Mutations in a minibinder directed at a DUF2059 protein

A helical phenylalanine, set among methionines and other nonpolar side chains, marked the binding site on the target, a DUF2059 domain-containing protein from Erythrobacteraceae. All structures and effects on binding described here were computed, and none was tested experimentally.

Target sequence: MAKTLTQGVLAFAGALALPIGASAHAQEAVYQPPQDELVEAMAIMEVMFPAETREETMLSVATSMGGQAADGMMQGPIFEEPGIKAIVEKFLSDLPETMRPAISKHLPGMIEATAVAYTREFTLEELQDIRAFADTPSGTRYFSSVQNLLNDPVVAEANTAFFQDVSVISQQQSQAVQQEVIEYLQANPDVMQRLQDAGVGSGS

Starting binder, 84 residues: FNAIFAEVFRAMADFISELIEVVEKMDGDPEEKEKKIEELLQVKIQFLQLALGYSALATGKPNEDLLKEIIDDQLDIVIRKLSR

This is the structural model for those sequences.
Amino acid sequence: MAKTLTQGVLAFAGALALPIGASAHAQEAVYQPPQDELVEAMAIMEVMFPAETREETMLSVATSMGGQAADGMMQGPIFEEPGIKAIVEKFLSDLPETMRPAISKHLPGMIEATAVAYTREFTLEELQDIRAFADTPSGTRYFSSVQNLLNDPVVAEANTAFFQDVSVISQQQSQAVQQEVIEYLQANPDVMQRLQDAGVGSGS
Amino acid sequence: FNAIFAEVFRAMADFISELIEVVEKMDGDPEEKEKKIEELLQVKIQFLQLALGYSALATGKPNEDLLKEIIDDQLDIVIRKLSR
Repeated sequence: MAKTLTQGVLAFAGALALPIGASAHAQEAVYQPPQDELVEAMAIMEVMFPAETREETMLSVATSMGGQAADGMMQGPIFEEPGIKAIVEKFLSDLPETMRPAISKHLPGMIEATAVAYTREFTLEELQDIRAFADTPSGTRYFSSVQNLLNDPVVAEANTAFFQDVSVISQQQSQAVQQEVIEYLQANPDVMQRLQDAGVGSGS
Repeated sequence: FNAIFAEVFRAMADFISELIEVVEKMDGDPEEKEKKIEELLQVKIQFLQLALGYSALATGKPNEDLLKEIIDDQLDIVIRKLSR
């Protein structure tokens, strides 16, 4: 029974979470990027995420993603209640400051990991070409405008629609798994009693 | 950046837990409150599933704590439905 519920959850998370390969290196061997490639990739990262603004840029990106997910997934009558709506609005308004400690802690390592990923995807010559473009006025504008693109109303609408579909898919999978578990527990009342005695279903 | 998004969705799931507590304390028809709590639990599971996906992308393996919480919330919904 627990295996079926766990399998349903993993399948859904996997479907949402599959750029395959980027994290495969963490457990077997530490990838050592060629130093000349890493230098070029880090220079590109500095254009994309200048040290003096990168924290605020990532807070804006994270907050925009959170807001788009809320718009798509916090649907239903409960979210129409004025008191609940006010609480949701305050949470979203506070989200940049709520997320700041996590972003401050993780951002330097994430930028380095992205540069390392660039050394895997591109040759030295390609990295040199990308850096050369990044150093042009148009290249600098392109790489530094990522926040503006993520806040574009058409982009936001598309991301909100994606999150709406995620909500529907999750609900369908949950209903299927829940129905299987309901049928099992109705056929096995002693199992249900043991779960309730262990605190399951009471909010832990 | 996957780790940051995982943290965002984890925070959103935690916020839904706070909303559930608010609904539990509201005055009203117990049957309607129970339906609202089940709806909120489903939304919480959706955010936990997103957090799980982005966490797995960041680390290369499923986050066991997120998996457990998703399972517990799914079972919570089931037991609430069977208790009505």

The binder's first helix lay against this hydrophobic surface, around target Phe91. Its second helix met target Met73, Ile78, Phe79 and several serines, and its third followed the target from Ser174 to Gly201. All mutations were made in the binder, each trial building on the current lead, initially the starting design.

Trial 1. L57Y/I71S replaced binder Leu57, which touched target Ala17, and Ile71, which touched target Leu5. The change seemed to do nothing to predicted binding and was not kept. Tyr57 reached target Ile20 and made a backbone hydrogen bond with Ser23, while Ser71 had no stable partner. Gain and loss may have cancelled, or both may have been minor.

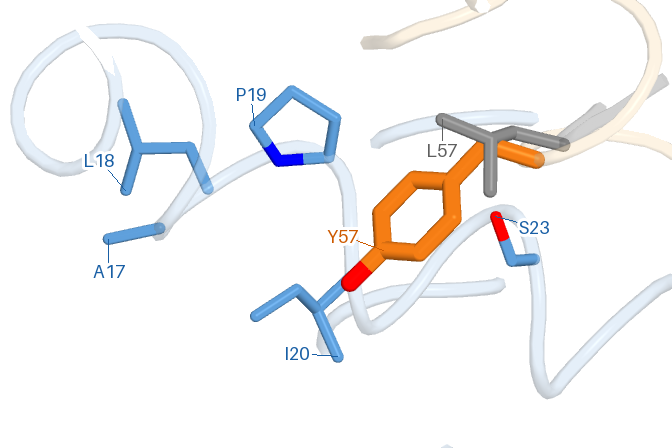
L57Y near target Ala17, Ile20 and Ser23, with the old side chain gray, the new one orange and target residues blue. Only one of the repeated predictions is pictured each time, with dashes for its possible hydrogen bonds; some don't hold up in repeat predictions, and the text doesn't count them.

Trial 2. G53M/G60L replaced two binder glycines, the first grazing target Ala13 and the second lying in a loop without lasting target contact. Predicted affinity decreased relative to the current lead, and the pair was dropped. Met53 only brushed target Thr6, and Leu60 found no partner. Added bulk or lost backbone freedom may have been costly, but neither mutation was tested alone.

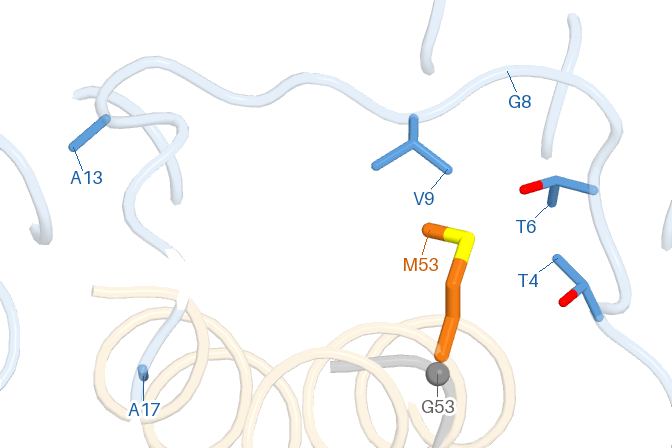
G53M near target Thr6, Val9 and Ala13.

Trial 3. L52Y altered a second-helix leucine that rested on target Val9. Modelling suggested a binder as potent as the current lead, which was retained. Tyr52 made no persistent target contact, so the leucine's contact probably contributed little.

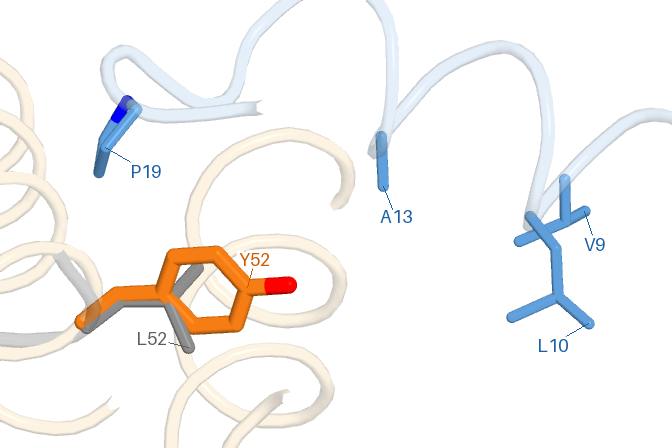
L52Y near target Val9, Leu10 and Ala13.

Trial 4. G53A/Q74N changed the glycine beside target Ala13 and shortened binder Gln74, which touched target Leu5 and hydrogen-bonded to Ser174 and Gln178. The modelled complex seemed just as tightly bound, and neither mutation was adopted. Ala53 had no stable partner, and Asn74 kept only the bond to Gln178. Binder Gln42 also gained a bond to that residue, possibly compensating.

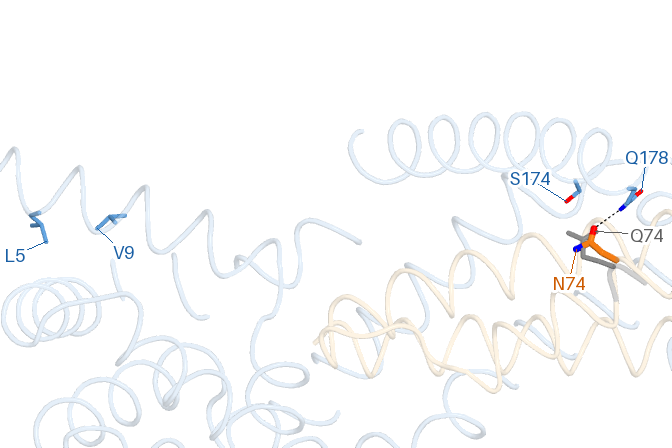
Q74N near target Leu5, Ser174 and Gln178.

Trial 5. I79M exchanged a third-helix isoleucine nestled against target Leu195, Gln196, Val200 and Gly201. The change appeared neutral in the prediction and was set aside. Methionine kept all these contacts except Gly201, suggesting that a flexible nonpolar chain could stand in for a branched one.

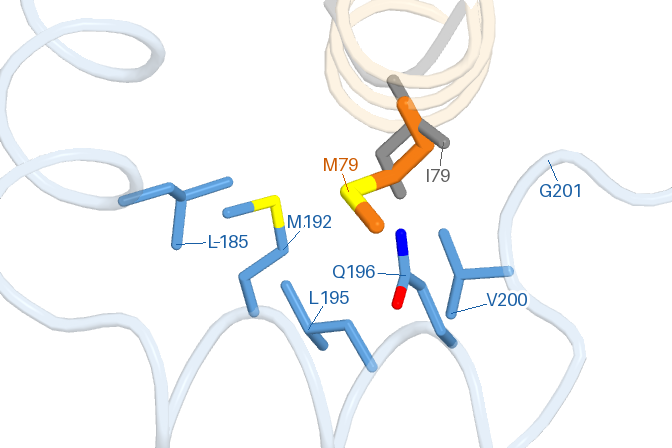
I79M among target Leu195, Gln196, Val200 and Gly201.

Trial 6. P62V replaced a binder loop proline with no sustained target contact. Computed affinity matched that of the current lead, so proline stayed. Valine did not engage the target either, and the loop apparently did not need proline's rigidity.

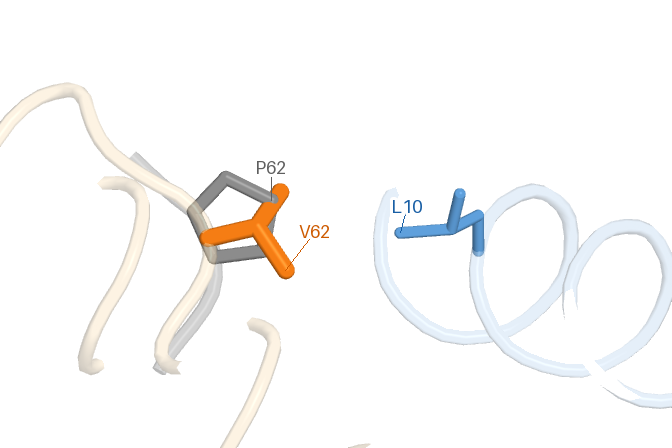
P62V shown with target Leu10.

Trial 7. D76E lengthened an acidic binder side chain lying against target Gly201. The variant was predicted to bind with equal potency and was not retained. Glu76 added a hydrogen bond to the Gly201 backbone, which may have offered little over hydrogen bonding to water.

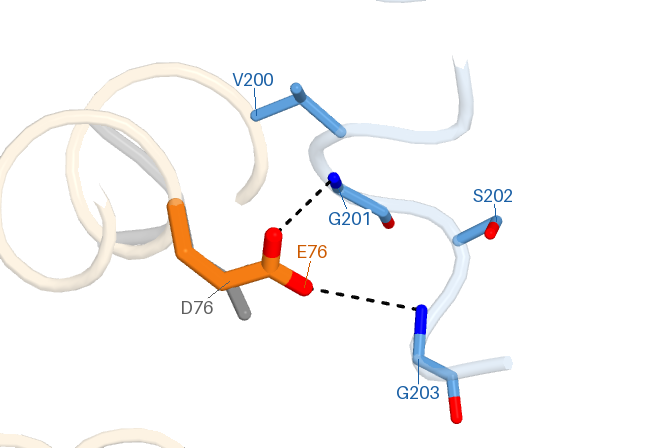
D76E beside target Val200, Gly201 and Ser202.

Trial 8. A11I/I79V enlarged binder Ala11, which scarcely reached target Phe91 and Met99, and trimmed Ile79, which met target Leu195, Gln196, Val200 and Gly201. The modelled complex seemed more tightly bound, and this variant became the current lead. Ile11 settled against target Phe91, Thr98 and Met99, while Val79 traded target Gln196 for Met192. Binder Glu7, Gln42 and Gln49 also gained contacts. Filling hydrophobic space beside Phe91 was a plausible cause, although the two mutations were never separated.

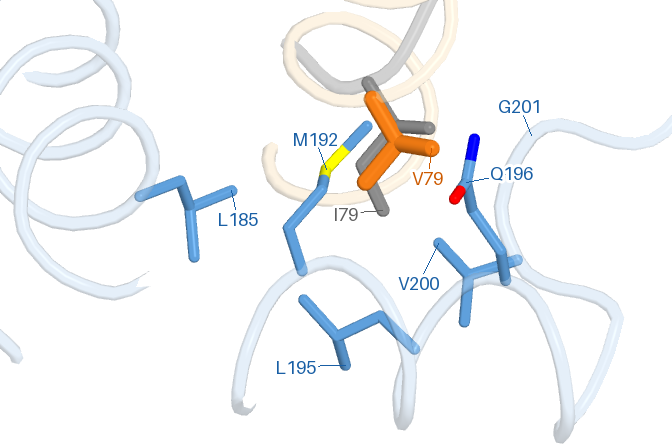
I79V among target Met192, Leu195, Gln196 and Val200.

Trial 9. E7Q/Q46R changed binder Glu7, which leaned on target Met99, and Gln46, which contacted target Met73 and Ser170 and hydrogen-bonded to Ser167. The pair seemed to make no difference to predicted binding and was discarded. Both new residues kept the same neighbours, but Arg46 bonded to the Met73 backbone instead of Ser167, perhaps an even exchange.

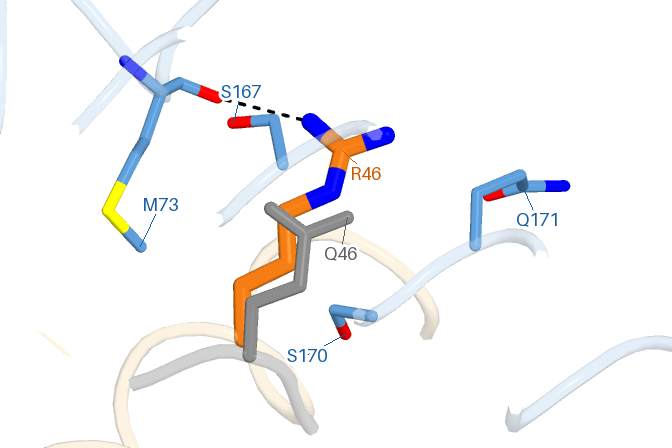
Q46R near target Met73, Ser167 and Ser170.

Trial 10. F15Y added a hydroxyl to a binder ring surrounded by target Met74, Ile87, Val88 and Phe91. Predicted affinity was level with that of the current lead, which stood. Tyr15 kept only Phe91 and hydrogen-bonded to its backbone. Nearby binder residues repacked, with Met12 reaching target Leu92 and Ile16 reaching target Met74, which may have offset the losses.

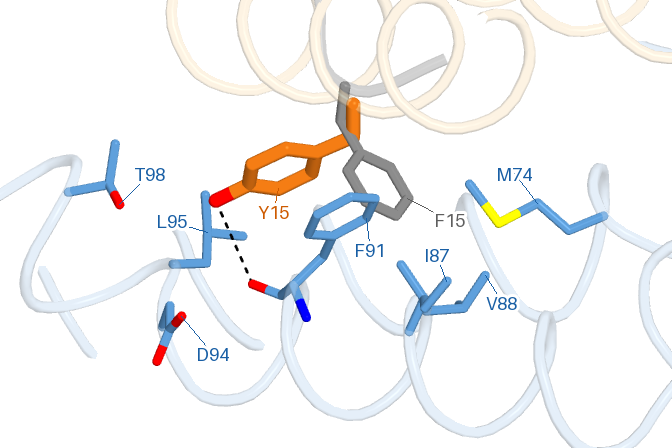
F15Y among target Met74, Ile87, Val88 and Phe91.

Trial 11. E24Q/A58R altered binder Glu24, which skimmed the target's tail from Ser202 to Ser204, and Ala58, which had no regular partner. The variant was expected to bind about as potently as the current lead and was not taken forward. Gln24 grazed target Gly203 and Arg58 grazed target His25, contacts probably too slight for the altered charges to matter.

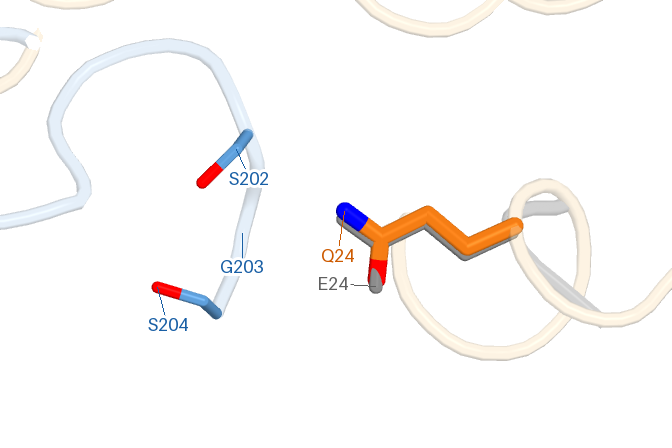
E24Q near target Ser202, Gly203 and Ser204.

Trial 12. Y54M replaced a second-helix tyrosine in marginal contact with target Met65. The computed complex seemed no tighter or looser, and tyrosine remained. Met54 made no lasting target contact, suggesting that this position contributed little to the interface.

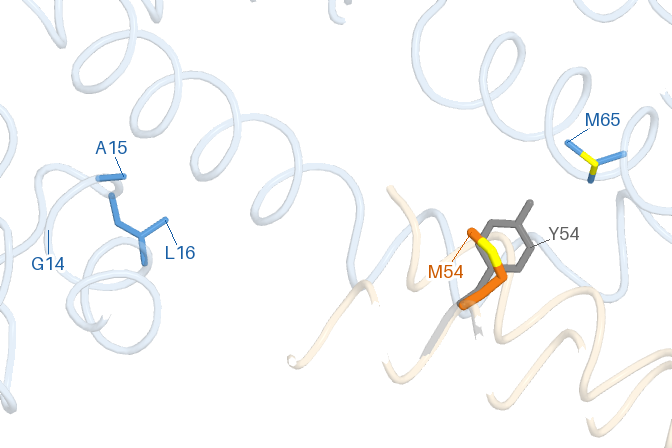
Y54M near target Leu16 and Met65.

Trial 13. I16W/E34H changed binder Ile16, which sat against target Phe79, and Glu34, which lightly touched target Gly203. The change seemed to hurt predicted binding severely and was rejected. Trp16 contacted target Met74, Phe79 and Val88, while His34 only brushed target Gly201. Binder Phe15 and Phe47 both lost Met74, and binder Lys36 lost its salt bridge to target Glu81. The bulky indole may have crowded an already filled core, though a contribution from E34H could not be excluded.

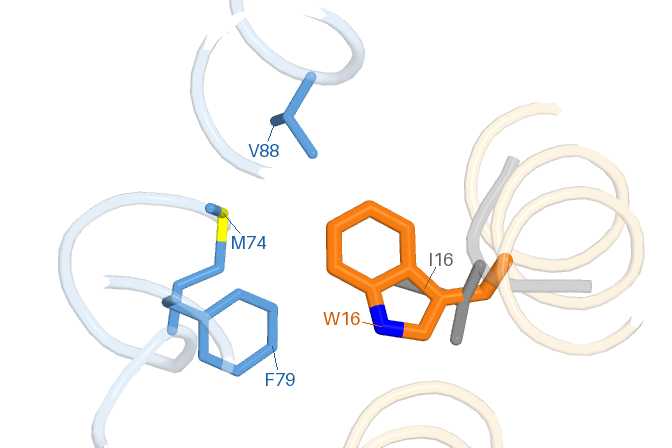
I16W among target Met74, Phe79 and Val88.

Trial 14. E24Q, now alone, removed the binder charge next to target Ser202, Gly203 and Ser204. Modelled affinity matched that of the current lead, and glutamate was kept. Gln24 had no consistent partner, supporting the inference that this charge mattered little.

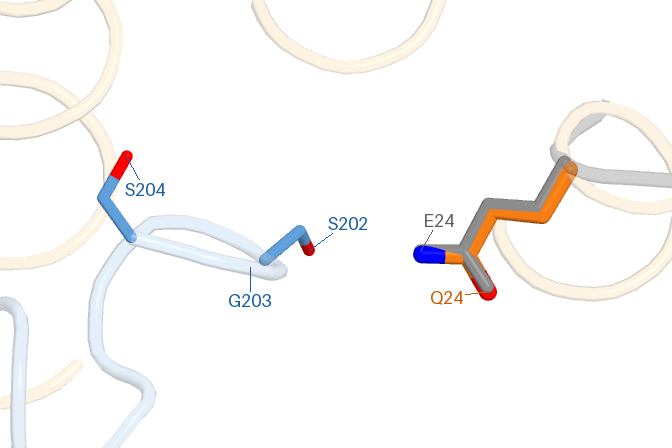
E24Q shown with target residues Ser202 to Ser204.

Trial 15. E7L replaced the first-helix glutamate resting on target Met99. The mutation was predicted to make the binder more potent, and it was carried into the current lead. Leu7 touched the same methionine and no contacts were gained; binder Ile11 lost Met99, and Gln42 and Gln49 lost the contacts acquired in trial 8. A nonpolar leucine probably suited the methionine's thioether side chain better, and its high helix propensity may also have helped. Removing the charge seemed insufficient, since glutamine here had brought no gain, albeit alongside Q46R.

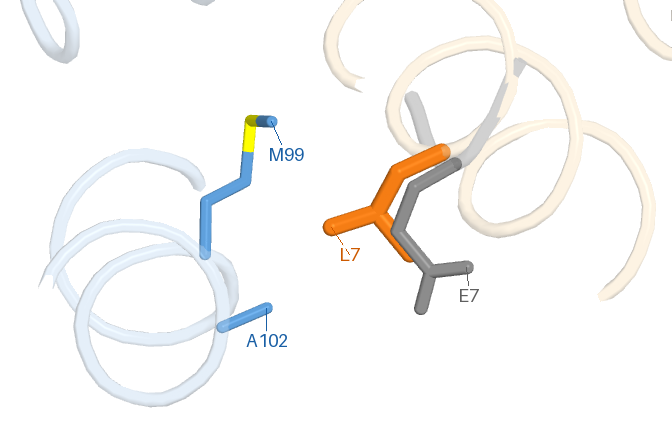
E7L beside target Met99 and Ala102.

Trial 16. V78F enlarged a third-helix valine seated against target Gln178, Val181 and Ile182. The modelled complex seemed more loosely bound, and valine was retained. Phe78 kept those neighbours and added target Leu185, but binder Gln42 and Gln74 lost their hydrogen bonds to target Ser174, and Gln74 also lost its bond to Gln178. The ring may have shifted the helices enough to disrupt this polar network.

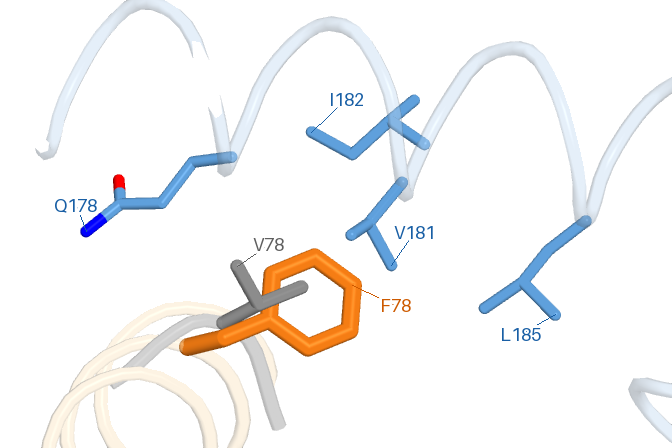
V78F among target Gln178, Val181, Ile182 and Leu185.

The best design overall carried E7L/A11I/I79V. It was predicted to bind better than the starting design, with a confidently modelled interface.

Final binder: FNAIFALVFRIMADFISELIEVVEKMDGDPEEKEKKIEELLQVKIQFLQLALGYSALATGKPNEDLLKEIIDDQLDIVVRKLSR

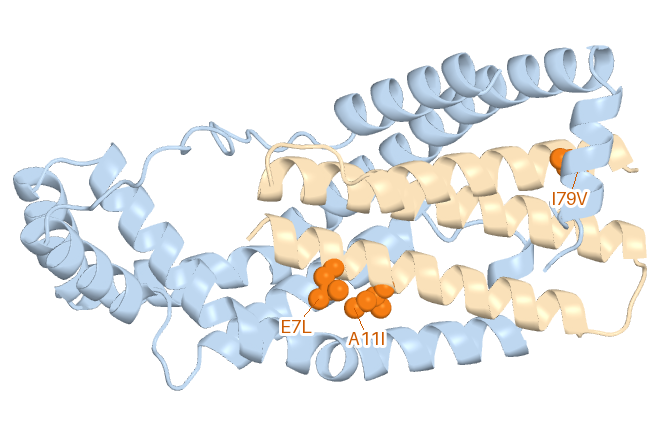
The final complex, with the target pale blue, the binder pale orange and the E7L/A11I/I79V side chains as orange spheres.

The predictions favored a continuous hydrophobic face along the binder's N-terminus and first helix. Binder Phe1, Ile4, Phe5, Val8 and Phe9 covered a methionine-rich surface, while Met12, Phe15, Ile16 and Leu19 fitted around target Phe79, Ile87 and Phe91. Aliphatic additions to this face were preferred: leucine at position 7 against target Met99, and isoleucine at 11 against Phe91, the latter tested only with valine at 79. The second helix supplied nonpolar Leu40, Val43, Phe47 and Leu50, plus Lys36 opposite target Glu81. On the third, modest aliphatic side chains at 78, 79 and 82 suited the target surface from Val181 to Val200. Binder glutamines at 42, 46, 49 and 74 provided hydrogen bonds to target Ser167, Ser170, Ser174 and Gln178.

Mutations at the rim generally offered no predicted gain. The models disfavored phenylalanine at 78, large residues replacing both Gly53 and Gly60, and especially tryptophan at 16 combined with histidine at 34. At positions 16 and 78, the extra contacts of a larger side chain appeared not to repay those lost by other binder residues.